# Nanobody substitutions against a DUF4440 domain-containing protein from Lactobacillales

Target sequence: MMTIQETSQAIKEAILANDMTAVDYLVADNARFVHMGITFDKASEFEVFNTKKFIYKSIEVAKESVEDYGNTAIIYRKLKLTAVVNGNEVTNPFVVSEVFTRQSGDSWQMVASTYTRIAADFDDYQLL

Starting nanobody, numbered sequentially along the chain: EVQLVESGGGLVQAGGSLRLSCVASGITDGLQFAAWYRQPPGNERDWVATIYVDITRYADSVKGRFTVSRDNAKNTLYLQMNSLEPEDTATYYCWDYLHDIWGQGTLVTVSS

Computed backbone of the complex, before any changes:
């Protein structure tokens, strides 16, 4: 039985390993993902990983905050993501939010994530 | 230095077609995360279409009529516009997300 943080860590580790079967298990079927202000469903989000058009190389977390509301939890991270996008390696600074809901049997599933690119200086940006 | 240059705008009659181009220079990762916006005369800039890697999304007003695509070898983003309506009249802008840079725009005028 995994905590919220353990669930989030397992998702991150699975994405870095490009193990989308493991990610699928921890992500709700009706989950939504936001990139560039555009909302993607689970199938569309997974397609870029399954086709290897988007490969995570590293996630460097500078700060993390966990907000636990009982049956819902939100994790915020200030991080730098290094990824290969159609063969081009890029590193970008983000605030990432991940929203989890408690399932029966005390497990958690991710129901949403949002990537917001940090336009300000990364070192000066205040997460909370 | 990243630069985006749009072209292909012009005057077209309603029901016609145009293909816009946006050429990126000075980048190796350009236009992988990119979008088209448009600014109708006297109005705010509106989102038209996004390309996120190879995933595309469209504003409801252009779905089925407009198609965004990318040619990685030419560092060029395209917007194919079919079944044009007078309401599509605008200056069209290309935007690169990773560098937060805009082109100068290309004017499309659709006459009734």
């Amino acid at each position: 039985m995994m905590t919220i943080q353990e669930t989030s860590q397992a998702i991150k580790e699975a994405i870095l390993a490009n193990d989308m079967t493991a990610v699928d298990y921890l992500v709700a079927d009706n989950a939504r993902f936001v990139h560039m202000g555009i909302t993607f469903d689970k199938a569309s989000e997974f397609e870029v990983f399954n086709t290897k058009k988007f490969i995570y190389k590293s996630i460097e977390v500078a700060k993390e905050s966990v907000e636990d509301y009982g049956n819902t939890a939100i994790i915020y991270r200030k991080l730098k993501l290094t990824a290969v996008v159609n063969g081009n390696e890029v590193t970008n600074p983000f605030v990432v939010s991940e929203v989890f809901t408690r399932q029966s049997g005390d497990s958690w599933q991710m129901v949403a994530s949002t990537y917001t690119r940090i336009a300000a200086d990364f070192d000066d940006y205040q997460l909370l | 230095e990243v630069q985006l240059v749009e072209s292909g705008g012009g005057l077209v009659q309603a029901g016609g077609s145009l293909r816009l181009s946006c050429v990126a220079s000075g980048i190796t990762d350009g236009l992988q995360f990119a979008a088209w916006y448009r600014q109708p005369p006297g109005n705010e800039r509106d989102w038209v279409a996004t390309i996120y890697v190879d995933i595309t999304r469209y504003a409801d007003s252009v779905k089925g009529r407009f198609t965004v695509s990318r040619d990685n070898a030419k560092n060029t983003l395209y917007l194919q516009m079919n079944s044009l309506e007078p309401e599509d009249t605008a200056t069209y802008y290309c935007w690169d997300y990773l560098h937060d840079i805009w082109g100068q725009g290309t004017l499309v005028t659709v006459s009734s």

All structures and outcomes described here come from computational prediction, and none is an experimental measurement.

## I55V

The substitution I55V in the binder's CDR2 leaves the prediction essentially unchanged. Isoleucine lies against target F40, S44 and V48, whereas valine, one carbon shorter, retains only F40. The other contacts appear dispensable in this setting, and the starting design remains the reference.

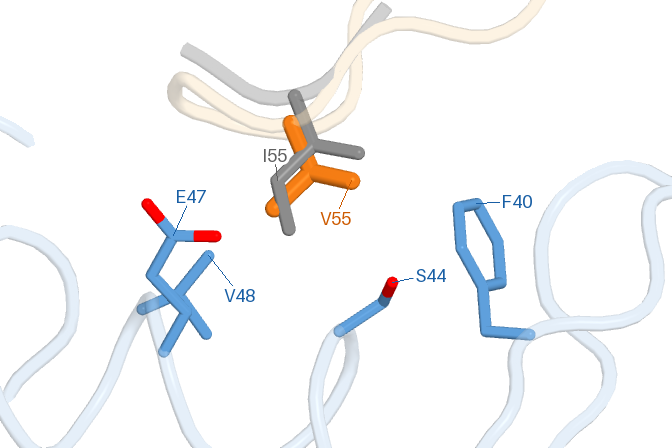
Binder substitution I55V is shown with the old side chain in gray, the new one in orange, and target F40, S44, E47 and V48 in blue. Dashes in these pictures mark polar contacts in a single prediction; the discussion ignores those that don't recur across predictions.

## D54G and L98G

Combining D54G in CDR2 with L98G in CDR3 gives a predicted loss. In the reference, binder D54 forms a salt bridge with target K53, and L98 makes a backbone hydrogen bond to target R117. The new design cannot be placed reliably on the target. Glycine removes the charge and may loosen both loops, but the two effects cannot be separated.

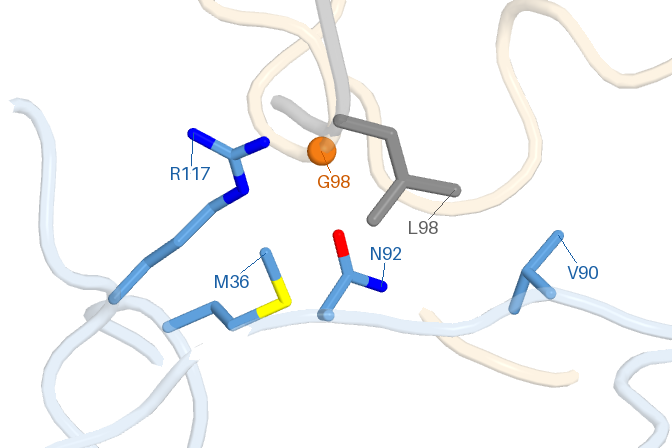
Binder L98G is shown with target M36, V90, N92 and R117.

## V53N and L98F

V53N in CDR2, together with L98F in CDR3, also produces a predicted loss, and the binding orientation becomes uncertain. Binder V53 originally rests against target K53 and V85. A polar amide may suit that contact poorly, or the phenyl ring may disturb the CDR3 hydrogen bond to target R117. Neither substitution is retained.

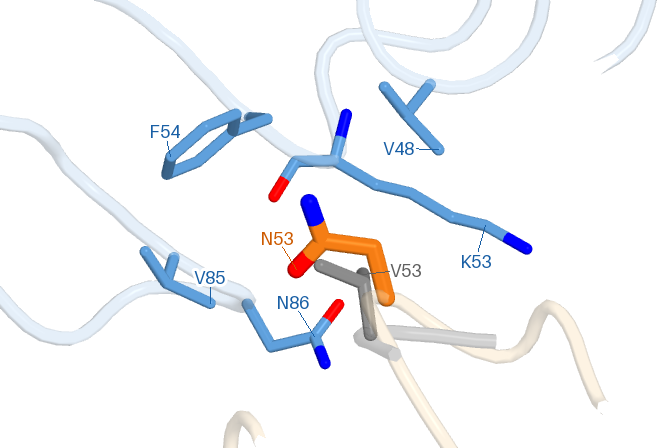
Binder V53N is shown with target V48, K53, F54, V85 and N86.

## A34P

With A34P in CDR1, the result is a predicted loss. The alanine only grazes target M36, and the proline design has no dependable modelled position. So small a contact hardly explains the outcome. Proline lacks an amide hydrogen and restricts the backbone, so it may distort the neighbouring binder residues.

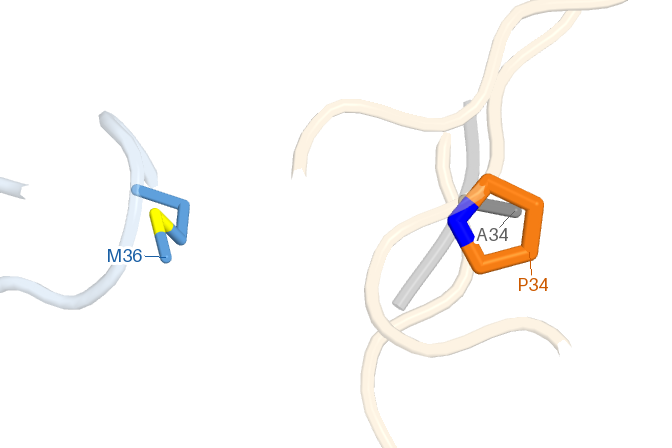
Binder A34P is shown beside target M36.

## V53Y

Introducing V53Y alone into CDR2 leads to a predicted loss. Valine's contacts with target K53 and V85 give way to a complex too uncertain to interpret. The site may favor a compact nonpolar side chain, which would be consistent with the asparagine design as well.

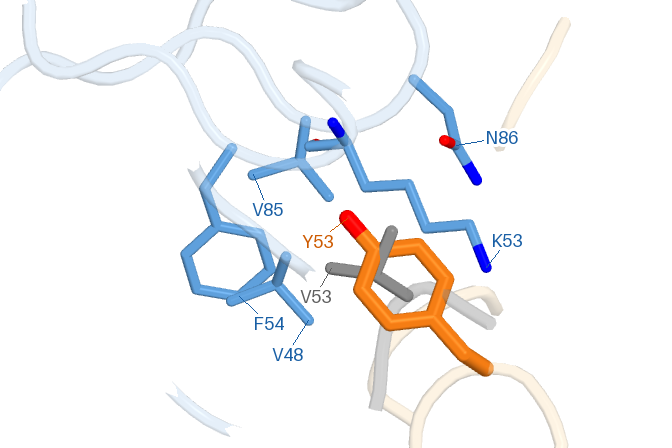
Binder V53Y is shown among target V48, K53, F54, V85 and N86.

## D29E and F33Y

The CDR1 pair D29E and F33Y registers a predicted loss, with no well-defined binding arrangement. In the reference, binder D29 touches target V90, and F33 sits against target M36, F54 and V85. The design lengthens an acidic side chain beside a valine and adds a hydroxyl at a hydrophobic patch. Either could be unfavorable.

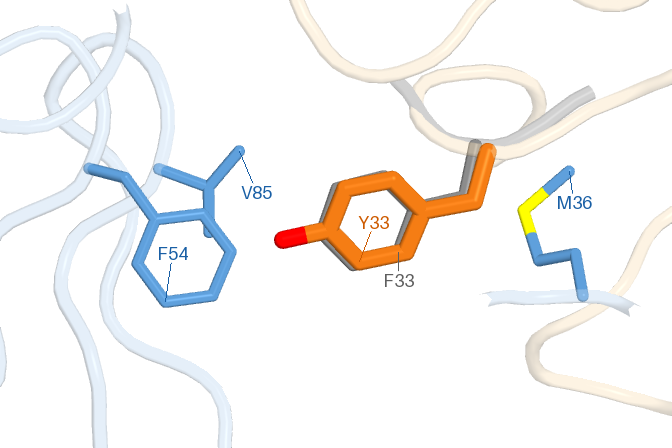
Binder F33Y is shown with target M36, F54 and V85.

## V53F and R57W

Two aromatic substitutions in CDR2, V53F and R57W, yield a predicted loss and an unresolved interface. Binder R57 originally lies along target I38 and F40 and donates a hydrogen bond to S44, an arrangement that rigid tryptophan may not reproduce. Phenylalanine could also crowd target K53 and V85, as tyrosine may, but its share is unknown.

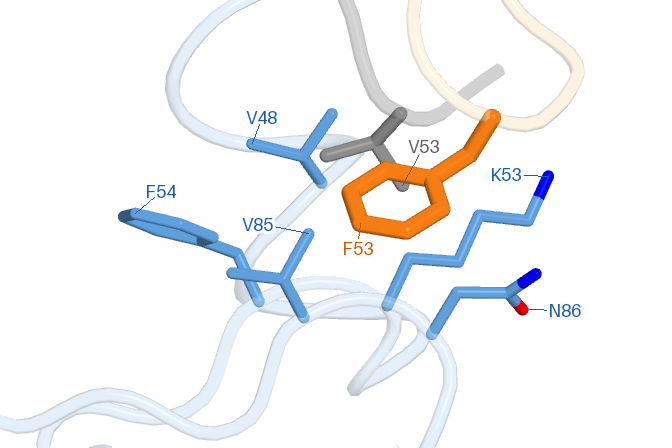
Binder V53F is shown with target V48, K53, F54, V85 and N86.

## D29V and Y52S

For D29V in CDR1 and Y52S in CDR2, the outcome is a predicted loss, again without a trustworthy placement. Serine is too small to replace the ring of binder Y52 against target H35 and F40. That is a plausible cause, although exchanging aspartate for valine beside target V90 may contribute. The starting design is still the reference.

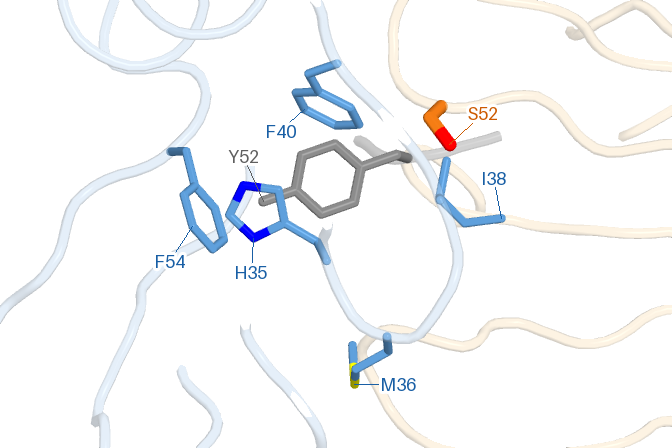
Binder Y52S is shown with target H35, M36, I38, F40 and F54.

## F33L

F33L in CDR1 brings a predicted gain. Leucine keeps the hydrophobic contacts with target M36 and F54 and gives up V85. Nearby, binder Y52 replaces W95 as a partner of target M36, and Y97 acquires a backbone hydrogen bond to target R117. A smaller side chain that remains nonpolar may let the loops settle better around M36. This design becomes the reference.

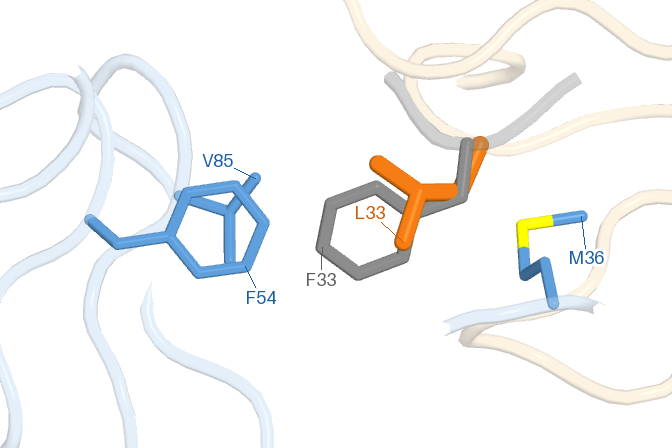
Binder F33L is shown against target M36, F54 and V85.

## V53Q

On the new reference, V53Q in CDR2 causes a large predicted loss. Valine now contacts target K53 and F54, while the glutamine design finds no convincing orientation. Glutamine is both longer and more polar. Together with the asparagine, tyrosine and phenylalanine designs, it suggests a need for a small hydrophobic residue here.

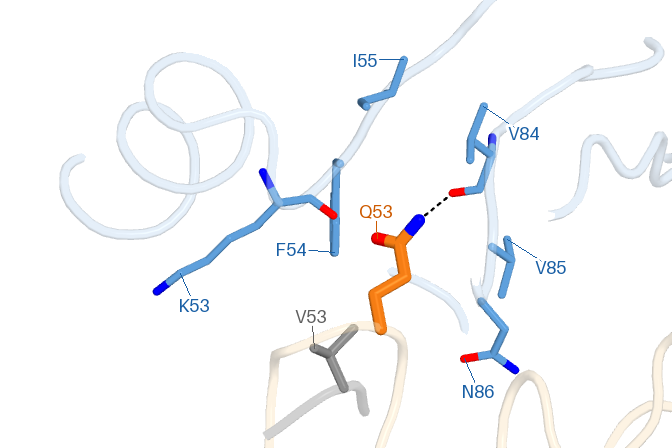
Binder V53Q is shown with nearby target residues, including K53, F54, V85 and N86.

## D29G

A single CDR1 substitution, D29G, delivers a predicted gain. Aspartate lies against target N88 in the current reference, and glycine makes only marginal contact with it. No new interaction accounts for the improvement. Removing the side chain may relieve crowding or permit a more favorable loop conformation, neither of which glutamate or valine would offer. G29 joins L33 in the reference.

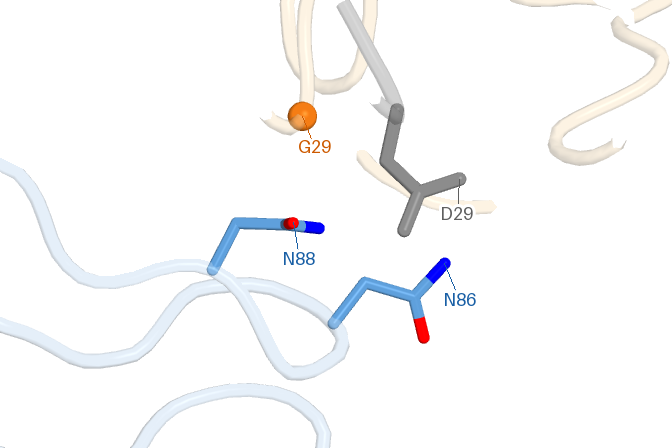
Binder D29G is shown near target N86 and N88.

## Y52F and D100I

Pairing Y52F in CDR2 with D100I in CDR3 results in a large predicted loss. Phenylalanine keeps tyrosine's contacts with target F40 and F54 but exchanges H35 and M36 for I38. Isoleucine still touches target R117 but cannot form aspartate's salt bridge. Binder L33 and T50 also lose contact with target M36. The missing hydroxyl, the missing charge or both may be responsible, and the reference stands.

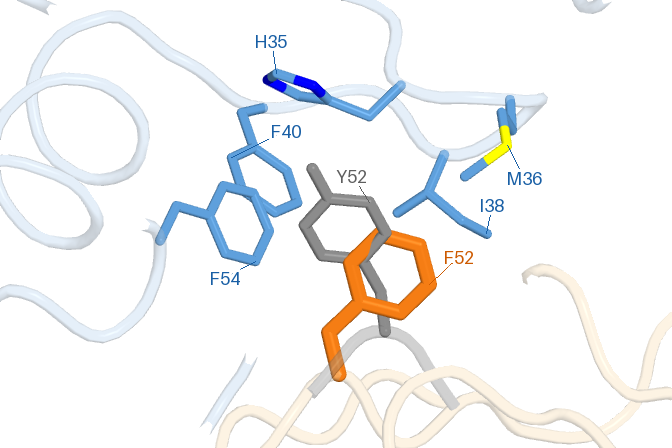
Binder Y52F is shown with target H35, M36, I38, F40 and F54.

## I55V and R57K

Made together in CDR2, I55V and R57K give a large predicted gain. Isoleucine contacts only target F40 in the reference, whereas valine also reaches S44, E47 and V48. Arginine contacts target I38, and lysine adds F40 and a hydrogen bond to the T39 backbone. Binder T28 and Y52 gain hydrogen bonds to target N88 and H35, respectively, although Q32 loses its bond to N86.

The two smaller side chains may allow CDR2 to seat more closely. I55V alone is neutral in the starting design, but the background differs and R57K is never tested alone, so the gain belongs to the pair. Both enter the reference.

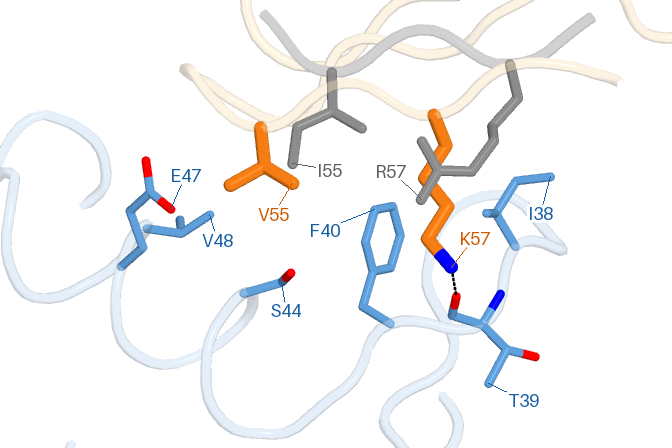
Binder I55V and R57K are shown with target I38, T39, F40, S44, E47 and V48.

## Y52M

Y52M in CDR2 incurs a large predicted loss. The reference tyrosine hydrogen-bonds to target H35 and E45 and also lies against M36, F40, V48 and F54. Methionine retains only nonbonded contact with H35 and F40. A flexible thioether apparently replaces neither the broad ring nor its hydroxyl.

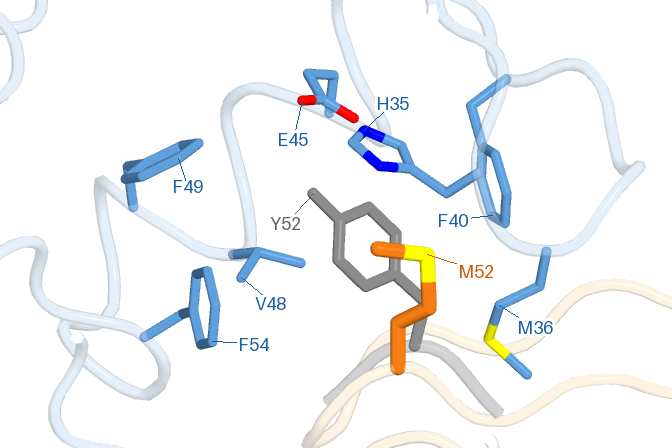
Binder Y52M is shown with target H35, M36, F40, E45, V48, F49 and F54.

## Y52L

Another substitution at this CDR2 position, Y52L, likewise ends in a large predicted loss. Leucine touches only target F40 and V48 and cannot make tyrosine's side-chain hydrogen bonds. Binder T50, V53 and L98 also lose contacts. Hydrophobicity alone seems insufficient at this site.

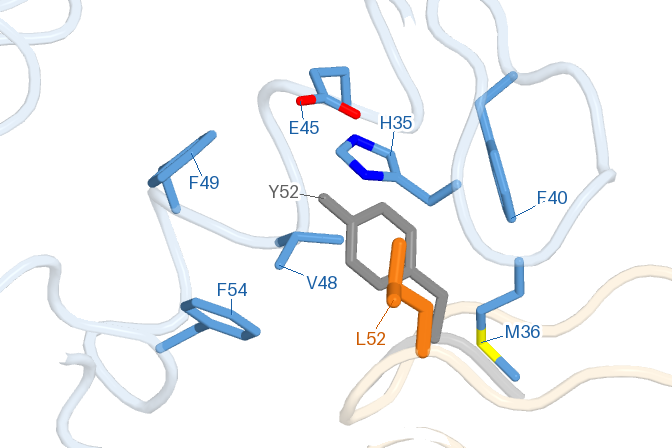
Binder Y52L is shown among target H35, M36, F40, E45, V48, F49 and F54.

## Y52L and K57R

When Y52L is accompanied by K57R, also in CDR2, a large predicted loss follows. Leucine here contacts target H35, M36, I38, F40 and F54, but the hydrogen bonds to H35 and E45 are absent. Arginine keeps target I38 while losing lysine's interactions with F40 and T39. Because Y52L alone is already very costly, the effect of arginine is unclear. The result suggests that broad packing does not substitute for tyrosine's polar contacts.

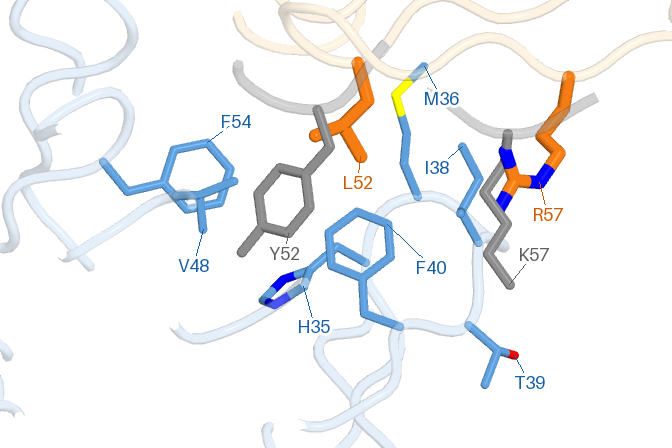
Binder Y52L and K57R are shown with target H35, M36, I38, T39, F40, V48 and F54.

## G29S and L33Q

G29S and L33Q, both in CDR1, amount to a large predicted loss. Serine rests on target N88, which glycine only brushes, and glutamine keeps leucine's contact with target M36 but not F54. Binder Y52 loses its hydrogen bonds to target H35 and E45. A polar amide at the hydrophobic patch may unsettle the interface, though a side chain at position 29 could also interfere. The reference is unchanged.

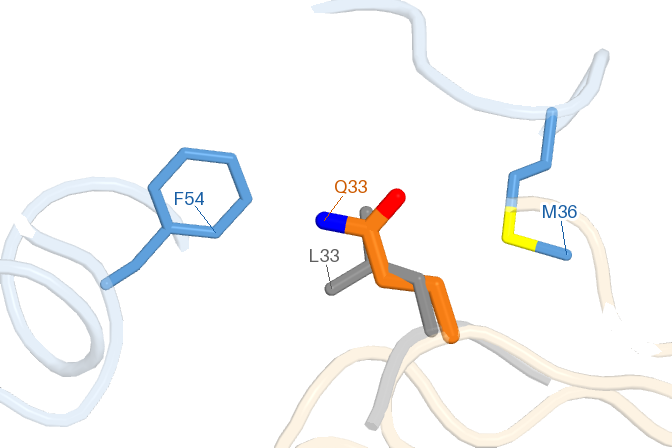
Binder L33Q is shown with target M36 and F54.

## Final design and predicted preferences of the target

The best design carries D29G, F33L, I55V and R57K. It represents a large predicted gain over the start, and its interface is modelled with confidence.

Final sequence: EVQLVESGGGLVQAGGSLRLSCVASGITGGLQLAAWYRQPPGNERDWVATIYVDVTKYADSVKGRFTVSRDNAKNTLYLQMNSLEPEDTATYYCWDYLHDIWGQGTLVTVSS

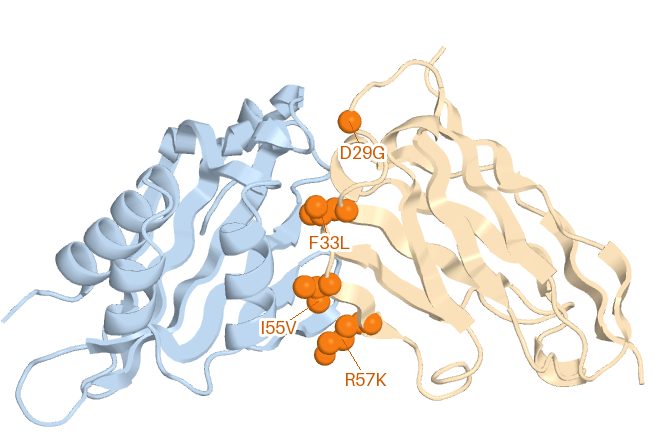
The final complex is shown with the target in pale blue, the binder in pale orange, and side chains that differ from the start as orange spheres.

The predictions favor an interface centered on CDR2 and on target M36, I38, F40, V48 and F54. Binder position 52 is best served by tyrosine, whose ring can cover nonpolar surface while its hydroxyl reaches target H35 and E45. Around it, modest hydrophobic side chains are preferred: leucine at 33 against target M36 and F54, and valine at 53 against V48, K53 and F54. Valine at 55 and lysine at 57 are favored as a pair, flanking target F40 and engaging the T39 backbone. In CDR1, glycine is preferred at 29, and T28 hydrogen-bonds to target N88.

The final model also includes a salt bridge from binder D54 to target K53, with Y97 and D100 against target R117 and L98 against V85 and V90. These are reasonable to preserve, although none is tested singly.

The predictions argue against replacing binder Y52, placing bulky or polar residues at 53, and introducing proline at 34. Polar groups at 33 and new side chains at 29 also appear unfavorable, though that evidence comes only from paired substitutions.